Scientist: The target is an RNA polymerase sigma-70 region 2 domain-containing protein from Acidobacteriota: MELPAYQTNLSSESSAILQRIGKTDKTAVKDCIDTYGNLVWALARKYTDSLEEAEAATQEIFLDIWRYAGRCDSTKFDEVTFIFLIARRRLIIRLQ

The starting nanobody, numbered sequentially along its chain, is: EVQLVESGGGLVQAGGSLRLSCVASGITISFVIMAWYRQPPGNERDWVATIGIRTTSYADSVKGRFTVSRDNAKNTLYLQMNSLEPEDTATYYCWDRLFKIWGQGTLVTVSS

Co-folded model of the target and the binder:
């Protein structure tokens, strides 16, 4: 009995949000905010002193995600880890 | 280049409603904090409402009557104005926090 050749277990879904942003798919921007907005907001609120500063930090983080999305190597990082690293870096910069 | 273009202003009777639009180009508004301001005739520009990525906020004078929203697919910011009063008469401007660009403004006149 022969296994299906088409299921190579290696082809990852190319509709990943960061890959779509890297290809300038503007619908991925909304998906990114919907999927990761609560995580980013929670981090921003934890490390800022007001709602206004948390919104500013959240904006900066998503702009960084937009800027660097095309550099996410999905063979080395899962998407949520990449988002978390970008968020953490931005929040550290804001403290300094 | 970033541009913001307001529209939807006009003459409306007190108690009426009006929806303003601000179409953005050169910027994807999903990532940007944006605001509405208004300048009554002969007065300074006053803050009206802000929409962030996660929150909205309003000046006390418009709470419960005005609603800010955005349509990411159309890259457009909206201001829904209900229960309009003559004191709401002003030129309304949209503004973006990232590039600090103003639109040209749209005039709203509320008659009694």
């Amino acid at each position: 009995m022969e296994l299906p050749a088409y299921q190579t277990n290696l082809s990852s879904e190319s509709s990943a949000i960061l890959q779509r942003i890297g290809k300038t798919d503007k619908t991925a921007v909304k998906d990114c905010i919907d999927t990761y907005g609560n995580l980013v907001w929670a981090l921003a609120r934890k490390y800022t002193d007001s709602l206004e500063e948390a919104e500013a930090a959240t904006q900066e983080i998503f702009l960084d995600i937009w800027r660097y999305a095309g550099r996410c190597d999905s063979t080395k990082f899962d998407e949520v880890t990449f988002i978390f690293l970008i968020a953490r870096r931005r929040l550290i910069i804001r403290l300094q | 280049e970033v541009q913001l273009v307001e529209s939807g202003g006009g003459l409306v009777q007190a108690g009426g409603s009006l929806r303003l639009s601000c179409v953005a180009s050169g910027i994807t508004i999903s990532f940007v904090i944006m605001a509405w301001y208004r300048q009554p005739p002969g007065n300074e520009r006053d803050w009206v409402a802000t929409i962030g990525i996660r929150t909205t906020s309003y000046a006390d004078s418009v709470k419960g009557r005005f609603t800010v929203s955005r349509d990411n697919a159309k890259n457009t910011l909206y201001l829904q104005m209900n229960s309009l009063e003559p004191e709401d008469t002003a030129t309304y401007y949209c503004w973006d926090r990232l590039f600090k660009i103003w639109g040209q403004g749209t005039l709203v006149t509320v008659s009694s």

Colleague: The structures and binding effects here are all computed estimates that experiments would have to confirm.

Scientist: What does Ile53Thr do in the binder's CDR2? The isoleucine lies against target Thr58 and Gln59, with a backbone hydrogen bond to Glu55.

Colleague: It ranks worse than the start, and no reliable pose emerges. The smaller, more polar threonine may give up useful packing.

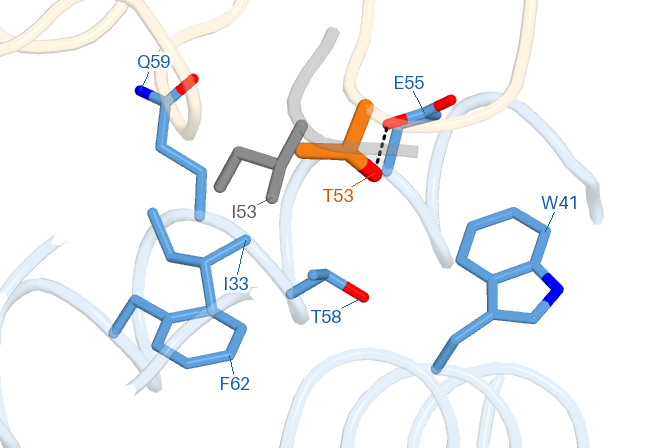
Ile53Thr near target Glu55, Thr58 and Gln59, with the old side chain gray, the new one orange and target residues blue. Here and below, any dashes link polar atoms that lie close in one sampled model; the text counts only contacts that most of the models share.

Scientist: And Ile33Ala/Gly52Pro? Binder Ile33 in CDR1 contacts target Glu55 and Gln59, hydrogen-bonding to the latter through its backbone. Gly52 in CDR2 grazes Glu55.

Colleague: Predicted binding is weaker, with the placement uncertain. Lost packing or a constrained backbone could be responsible.

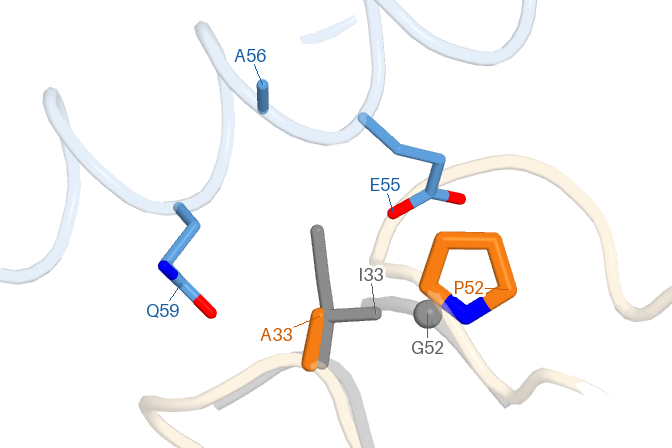
Ile33Ala/Gly52Pro overlaid on the earlier pose, near target Glu55 and Gln59.

Scientist: What about Thr55Arg? This CDR2 threonine touches target Trp41 and Glu55, hydrogen-bonding to the glutamate through both backbone and side chain.

Colleague: The variant scores below the start and has no dependable pose. Arginine's charge complements glutamate, but it is probably too long to replace the hydroxyl's close bond.

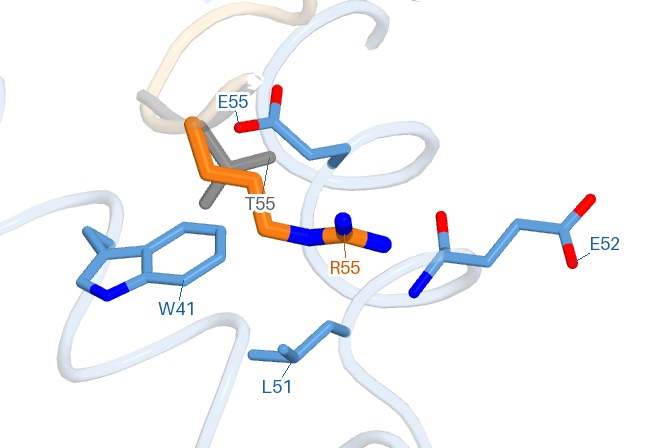
Thr55Arg overlaid on the earlier pose, near target Trp41 and Glu55.

Scientist: Val32 in CDR1 only brushes target Gln59. How does Val32Ile fare?

Colleague: It ranks about the same, so the start remains the running best. Isoleucine makes the same marginal contact, and its extra carbon seems to add nothing.

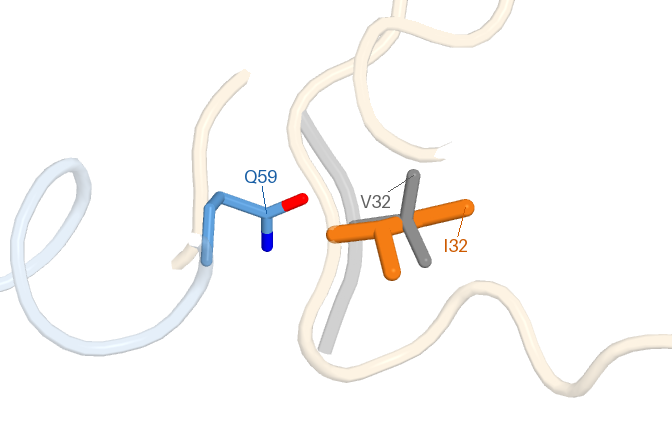
Val32Ile beside target Gln59, with the old binder overlaid on the new pose.

Scientist: What happens with Thr55Ser, at the threonine that meets target Trp41 and Glu55?

Colleague: That ranks worse, and its pose is unresolved. Serine retains a hydroxyl, so threonine's methyl may help with packing or orienting that group.

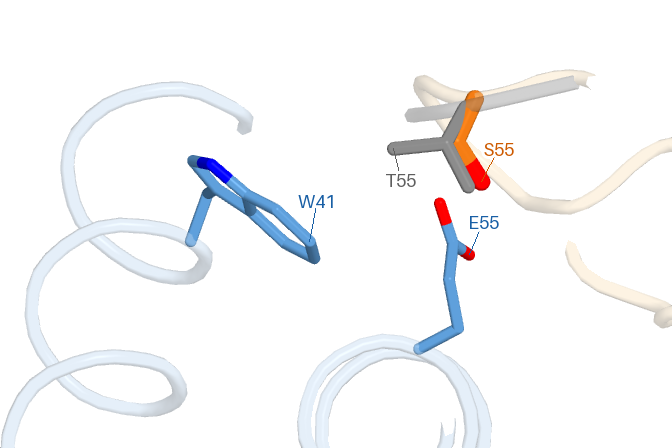
Thr55Ser overlaid on the earlier pose, near target Trp41 and Glu55.

Scientist: And Arg97Met in CDR3, where arginine lightly touches target Ala56 and Gln59?

Colleague: Predicted binding is weaker, without a trustworthy pose. Such faint original contacts don't explain the drop.

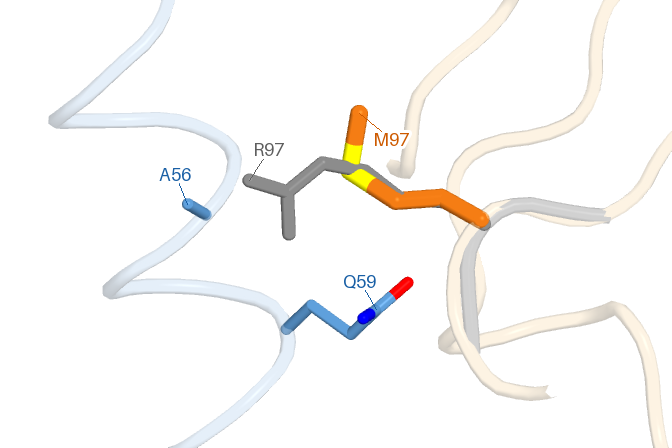
Arg97Met overlaid on the earlier pose, near target Ala56 and Gln59.

Scientist: How about Ile33Glu/Arg54Asn? The isoleucine rests against target Glu55 and Gln59. Arg54 in CDR2 contacts target Gly37 and Trp41, with hydrogen bonds to Asn38 and, through its backbone, Glu55.

Colleague: The pair scores below the start and cannot be placed reliably. The new glutamate might repel target Glu55, though the substitutions' effects can't be separated.

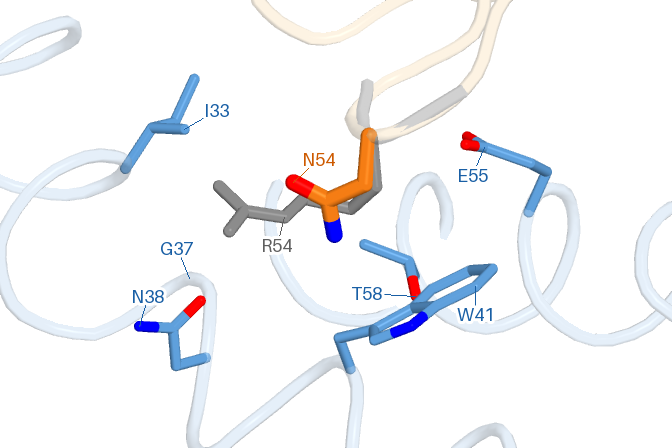
Arg54Asn overlaid on the earlier pose, near target Gly37, Asn38 and Trp41.

Scientist: What does Ile33Asp do alone, at that same contact with target Glu55 and Gln59?

Colleague: It ranks worse, again with no clear pose. Trading a hydrophobic side chain for an acid beside a glutamate plausibly costs packing and adds repulsion.

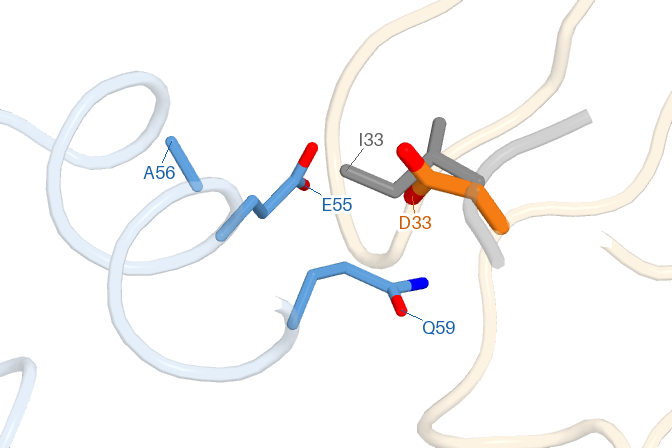
Ile33Asp near target Glu55, Ala56 and Gln59.

Scientist: And Thr55Lys, replacing the threonine bonded to target Glu55?

Colleague: Predicted binding is weaker, and the geometry is uncertain. As with arginine, a positive charge seems a poor substitute for threonine's compact fit.

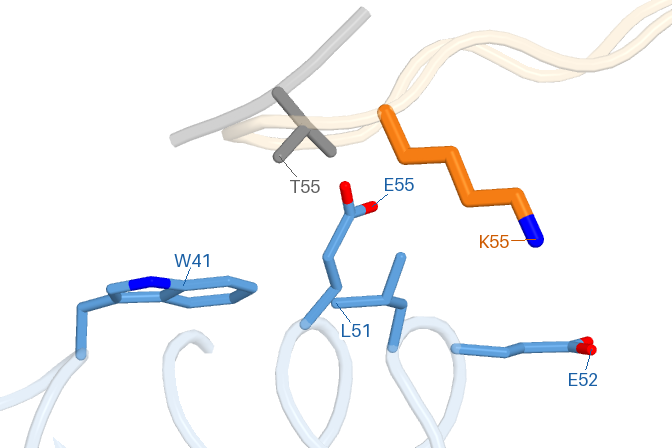
Thr55Lys near target Trp41, Leu51, Glu52 and Glu55.

Scientist: What about Arg54Ala, at the arginine that reaches target Gly37, Asn38 and Trp41?

Colleague: It ranks far better and becomes the running best. Alanine sits against target Trp41 and Leu51, keeping the backbone bond to Glu55, and the pose shifts. In CDR1, Ile27 now meets target Ile33, Thr28 hydrogen-bonds to target Asp34, and Phe31 leaves target Val29 and Phe62 for Gly37. Binder Ile53 loses its contact with target Gln59. The long, positive arginine may have held the nanobody in a less favorable orientation.

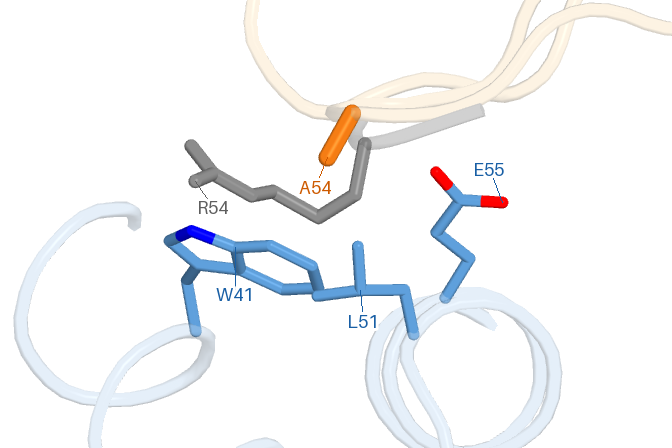
Arg54Ala near target Trp41, Leu51 and Glu55, with the old binder overlaid on the new pose.

Scientist: With Arg54Ala carried forward, what does Ser30Arg do? This CDR1 serine has no consistent target contact.

Colleague: Predicted binding is stronger, so the substitution joins the running best. Arginine only grazes target Asn38, too little to explain the gain.

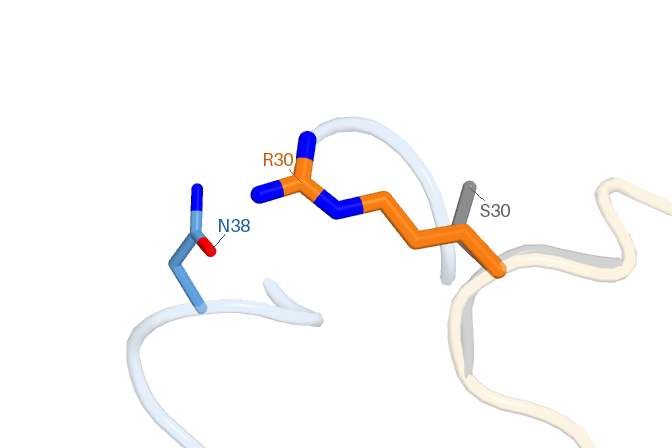
Ser30Arg beside target Asn38.

Scientist: Binder Thr55 now lies against target Leu51, Glu52 and Glu55, still hydrogen-bonded to Glu55. How does Thr55Val compare?

Colleague: It scores below the running best. Valine keeps the packing and backbone bond, and binder Thr28 gains contact with target Ile33, but the side-chain bond to target Glu55 disappears. Since valine has nearly threonine's shape, the missing hydroxyl is the likely cause.

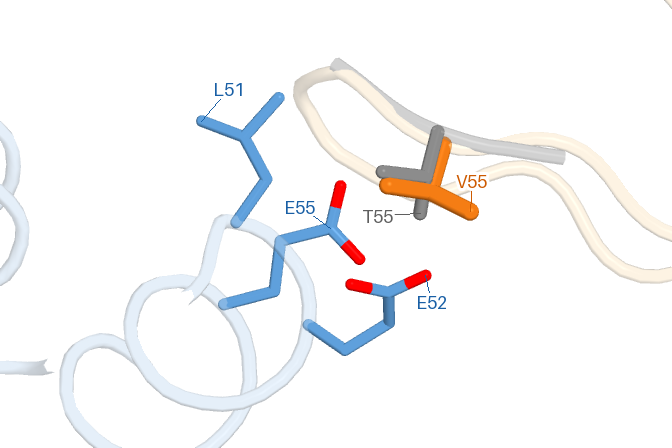
Thr55Val near target Leu51, Glu52 and Glu55.

Scientist: And Leu98Tyr in CDR3? The leucine nestles against target Gln59, Leu63 and Trp66.

Colleague: Predicted binding is far weaker, with no reliable pose. This largely hydrophobic patch may not accommodate a bigger, rigid ring with a polar tip.

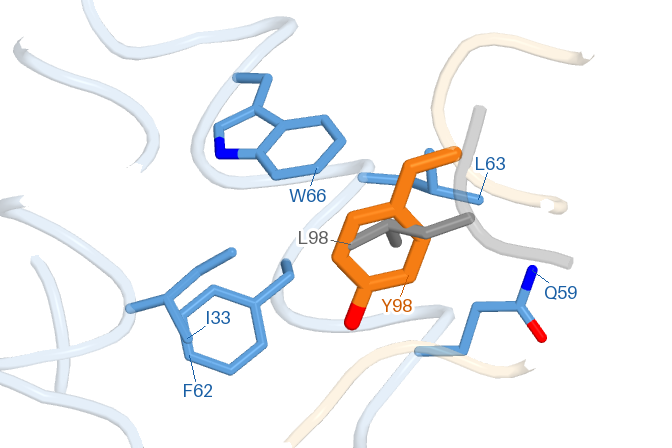
Leu98Tyr near target Gln59, Leu63 and Trp66.

Scientist: What about Thr28Pro/Ile33Pro? Binder Thr28 hydrogen-bonds to target Asp34, while binder Ile33 touches target Glu55 and bonds to Gln59 through its backbone.

Colleague: The variant ranks far worse. Pro28 contacts target Lys30, Ile33 and Asp34 without the hydrogen bond, and Pro33 hardly reaches target Gln59. Binder Arg97 gains contact with that glutamine, but the backbone bonds to it from binder positions 31 and 33 are gone. Proline lacks an amide hydrogen and restricts the backbone, so either substitution could disrupt CDR1's bonding.

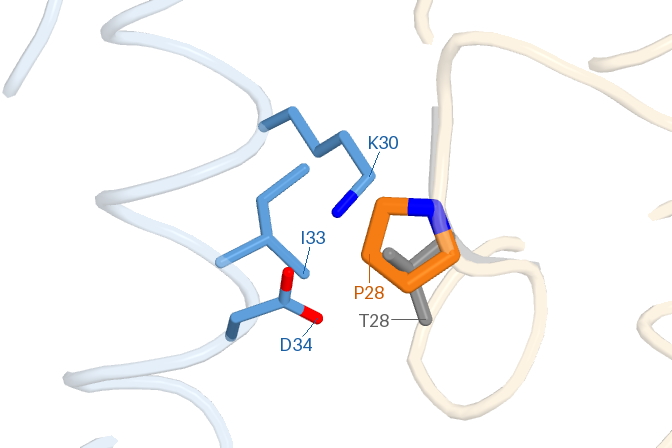
Thr28Pro near target Lys30, Ile33 and Asp34.

Scientist: How does Ala54Ser/Thr55Ser fare? The alanine contacts target Trp41 and Leu51, and the threonine contacts target Leu51, Glu52 and Glu55.

Colleague: It scores below the running best. The hydrogen bonds to target Glu55 survive and binder Thr28 picks up target Ile33, but both substituted positions lose their packing. That suggests this loop needs nonpolar contact as well as hydrogen bonds.

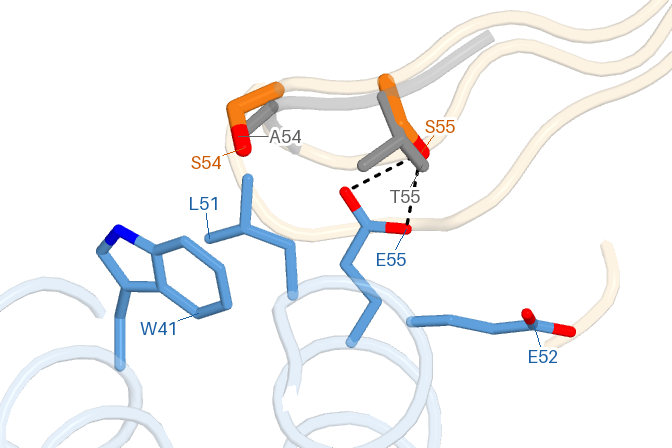
Ala54Ser/Thr55Ser near target Trp41, Leu51, Glu52 and Glu55.

Scientist: And Gly52Pro by itself, at the glycine that skims target Glu55?

Colleague: Predicted binding is far weaker, and no pose is convincing. Proline may distort the CDR2 backbone just before the residues that bond to that glutamate.

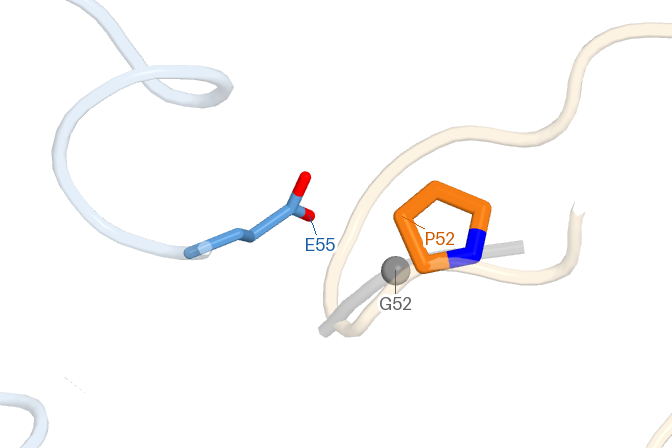
Gly52Pro beside target Glu55.

Scientist: What does Gly52Asn do at the same light contact?

Colleague: It also ranks far worse, with its placement unresolved. Two such different replacements suggest that the loop needs glycine's small size or backbone freedom.

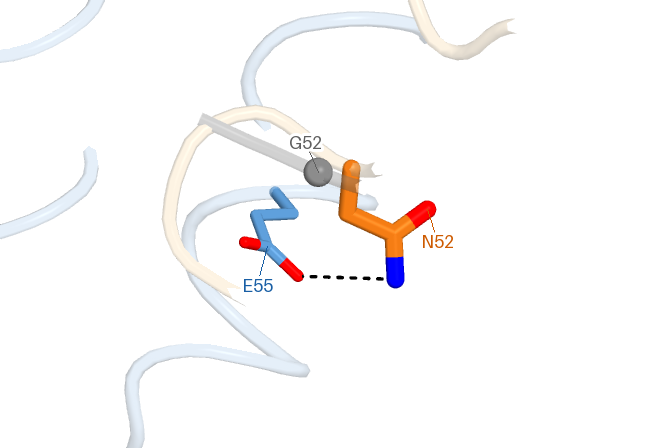
Gly52Asn beside target Glu55.

Scientist: How about Thr28Trp, at the CDR1 threonine bonded to target Asp34?

Colleague: That scores far below the running best. Tryptophan leans on target Lys30, but the hydrogen bond is lost, as is binder Ile27's contact with target Ile33. The bulky ring probably displaces this end of the loop.

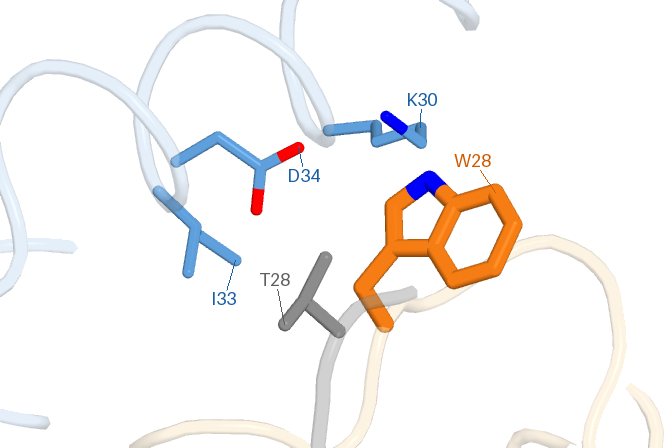
Thr28Trp near target Lys30, Ile33 and Asp34.

Scientist: And Ala54Glu/Lys100Ser? The alanine touches target Trp41 and Leu51, with a backbone bond to Glu55. Lys100 in CDR3 has no stable target contact.

Colleague: Predicted binding is stronger, and both substitutions are kept. Glu54 preserves alanine's contacts, Ser100 still makes no lasting contact, and binder Arg97 now settles against target Ala56. Glutamate's methylene groups may supply the packing, but the contacts don't clearly explain the gain, and neither substitution can be credited alone.

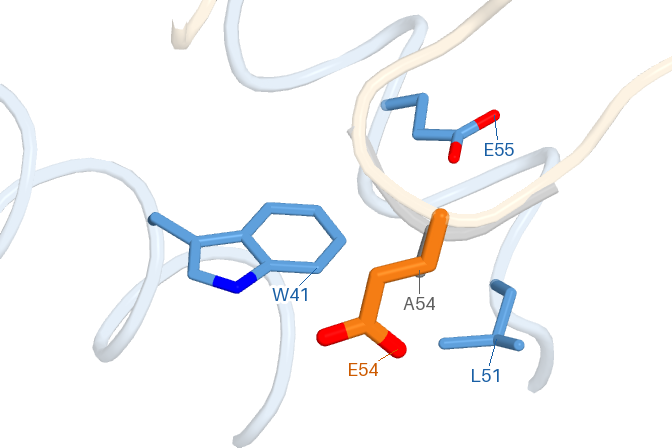
Ala54Glu near target Trp41, Leu51 and Glu55.

Scientist: Which design is best overall?

Colleague: The one carrying Ser30Arg/Arg54Glu/Lys100Ser, which ranks far better than the start and has a confidently predicted interface: EVQLVESGGGLVQAGGSLRLSCVASGITIRFVIMAWYRQPPGNERDWVATIGIETTSYADSVKGRFTVSRDNAKNTLYLQMNSLEPEDTATYYCWDRLFSIWGQGTLVTVSS

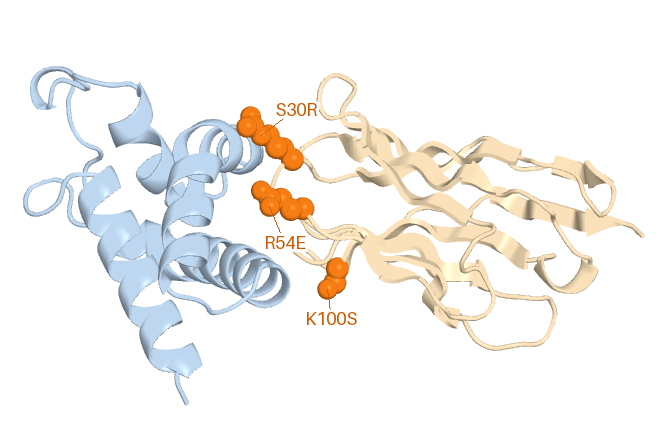
The final complex, with the target pale blue, the binder pale orange and side chains that differ from the start as orange spheres.

Scientist: So what does this target want from a binder?

Colleague: The predictions favor close packing on its helices, organized around hydrogen bonds to target Glu55, Gln59 and Asp34. In CDR2, the backbones of positions 53 to 55 all bond to target Glu55. That loop does best with glycine at 52, hydrophobic isoleucine at 53 and threonine at 55, where both hydroxyl and methyl seem useful. Position 54 accepts alanine or glutamate against target Trp41 and Leu51.

In CDR1, the favored design has small, polar Thr28 bonding to target Asp34, Ile27 against target Ile33, and aromatic Phe31 against target Ile33, Gly37, Asn38 and Trp41. Binder Phe31 and Ile33 both make backbone bonds to target Gln59, and arginine is preferred to serine at binder position 30. CDR3 supplies hydrophobic contacts, with Leu98 on target Gln59 and Leu63, and Phe99 on target Val29 and Trp66.

On the binder, the predictions argue against replacing Gly52, and against arginine at 54, long positive side chains at 55, aspartate at 33, methionine at 97, and bulky aromatics at 28 or 98.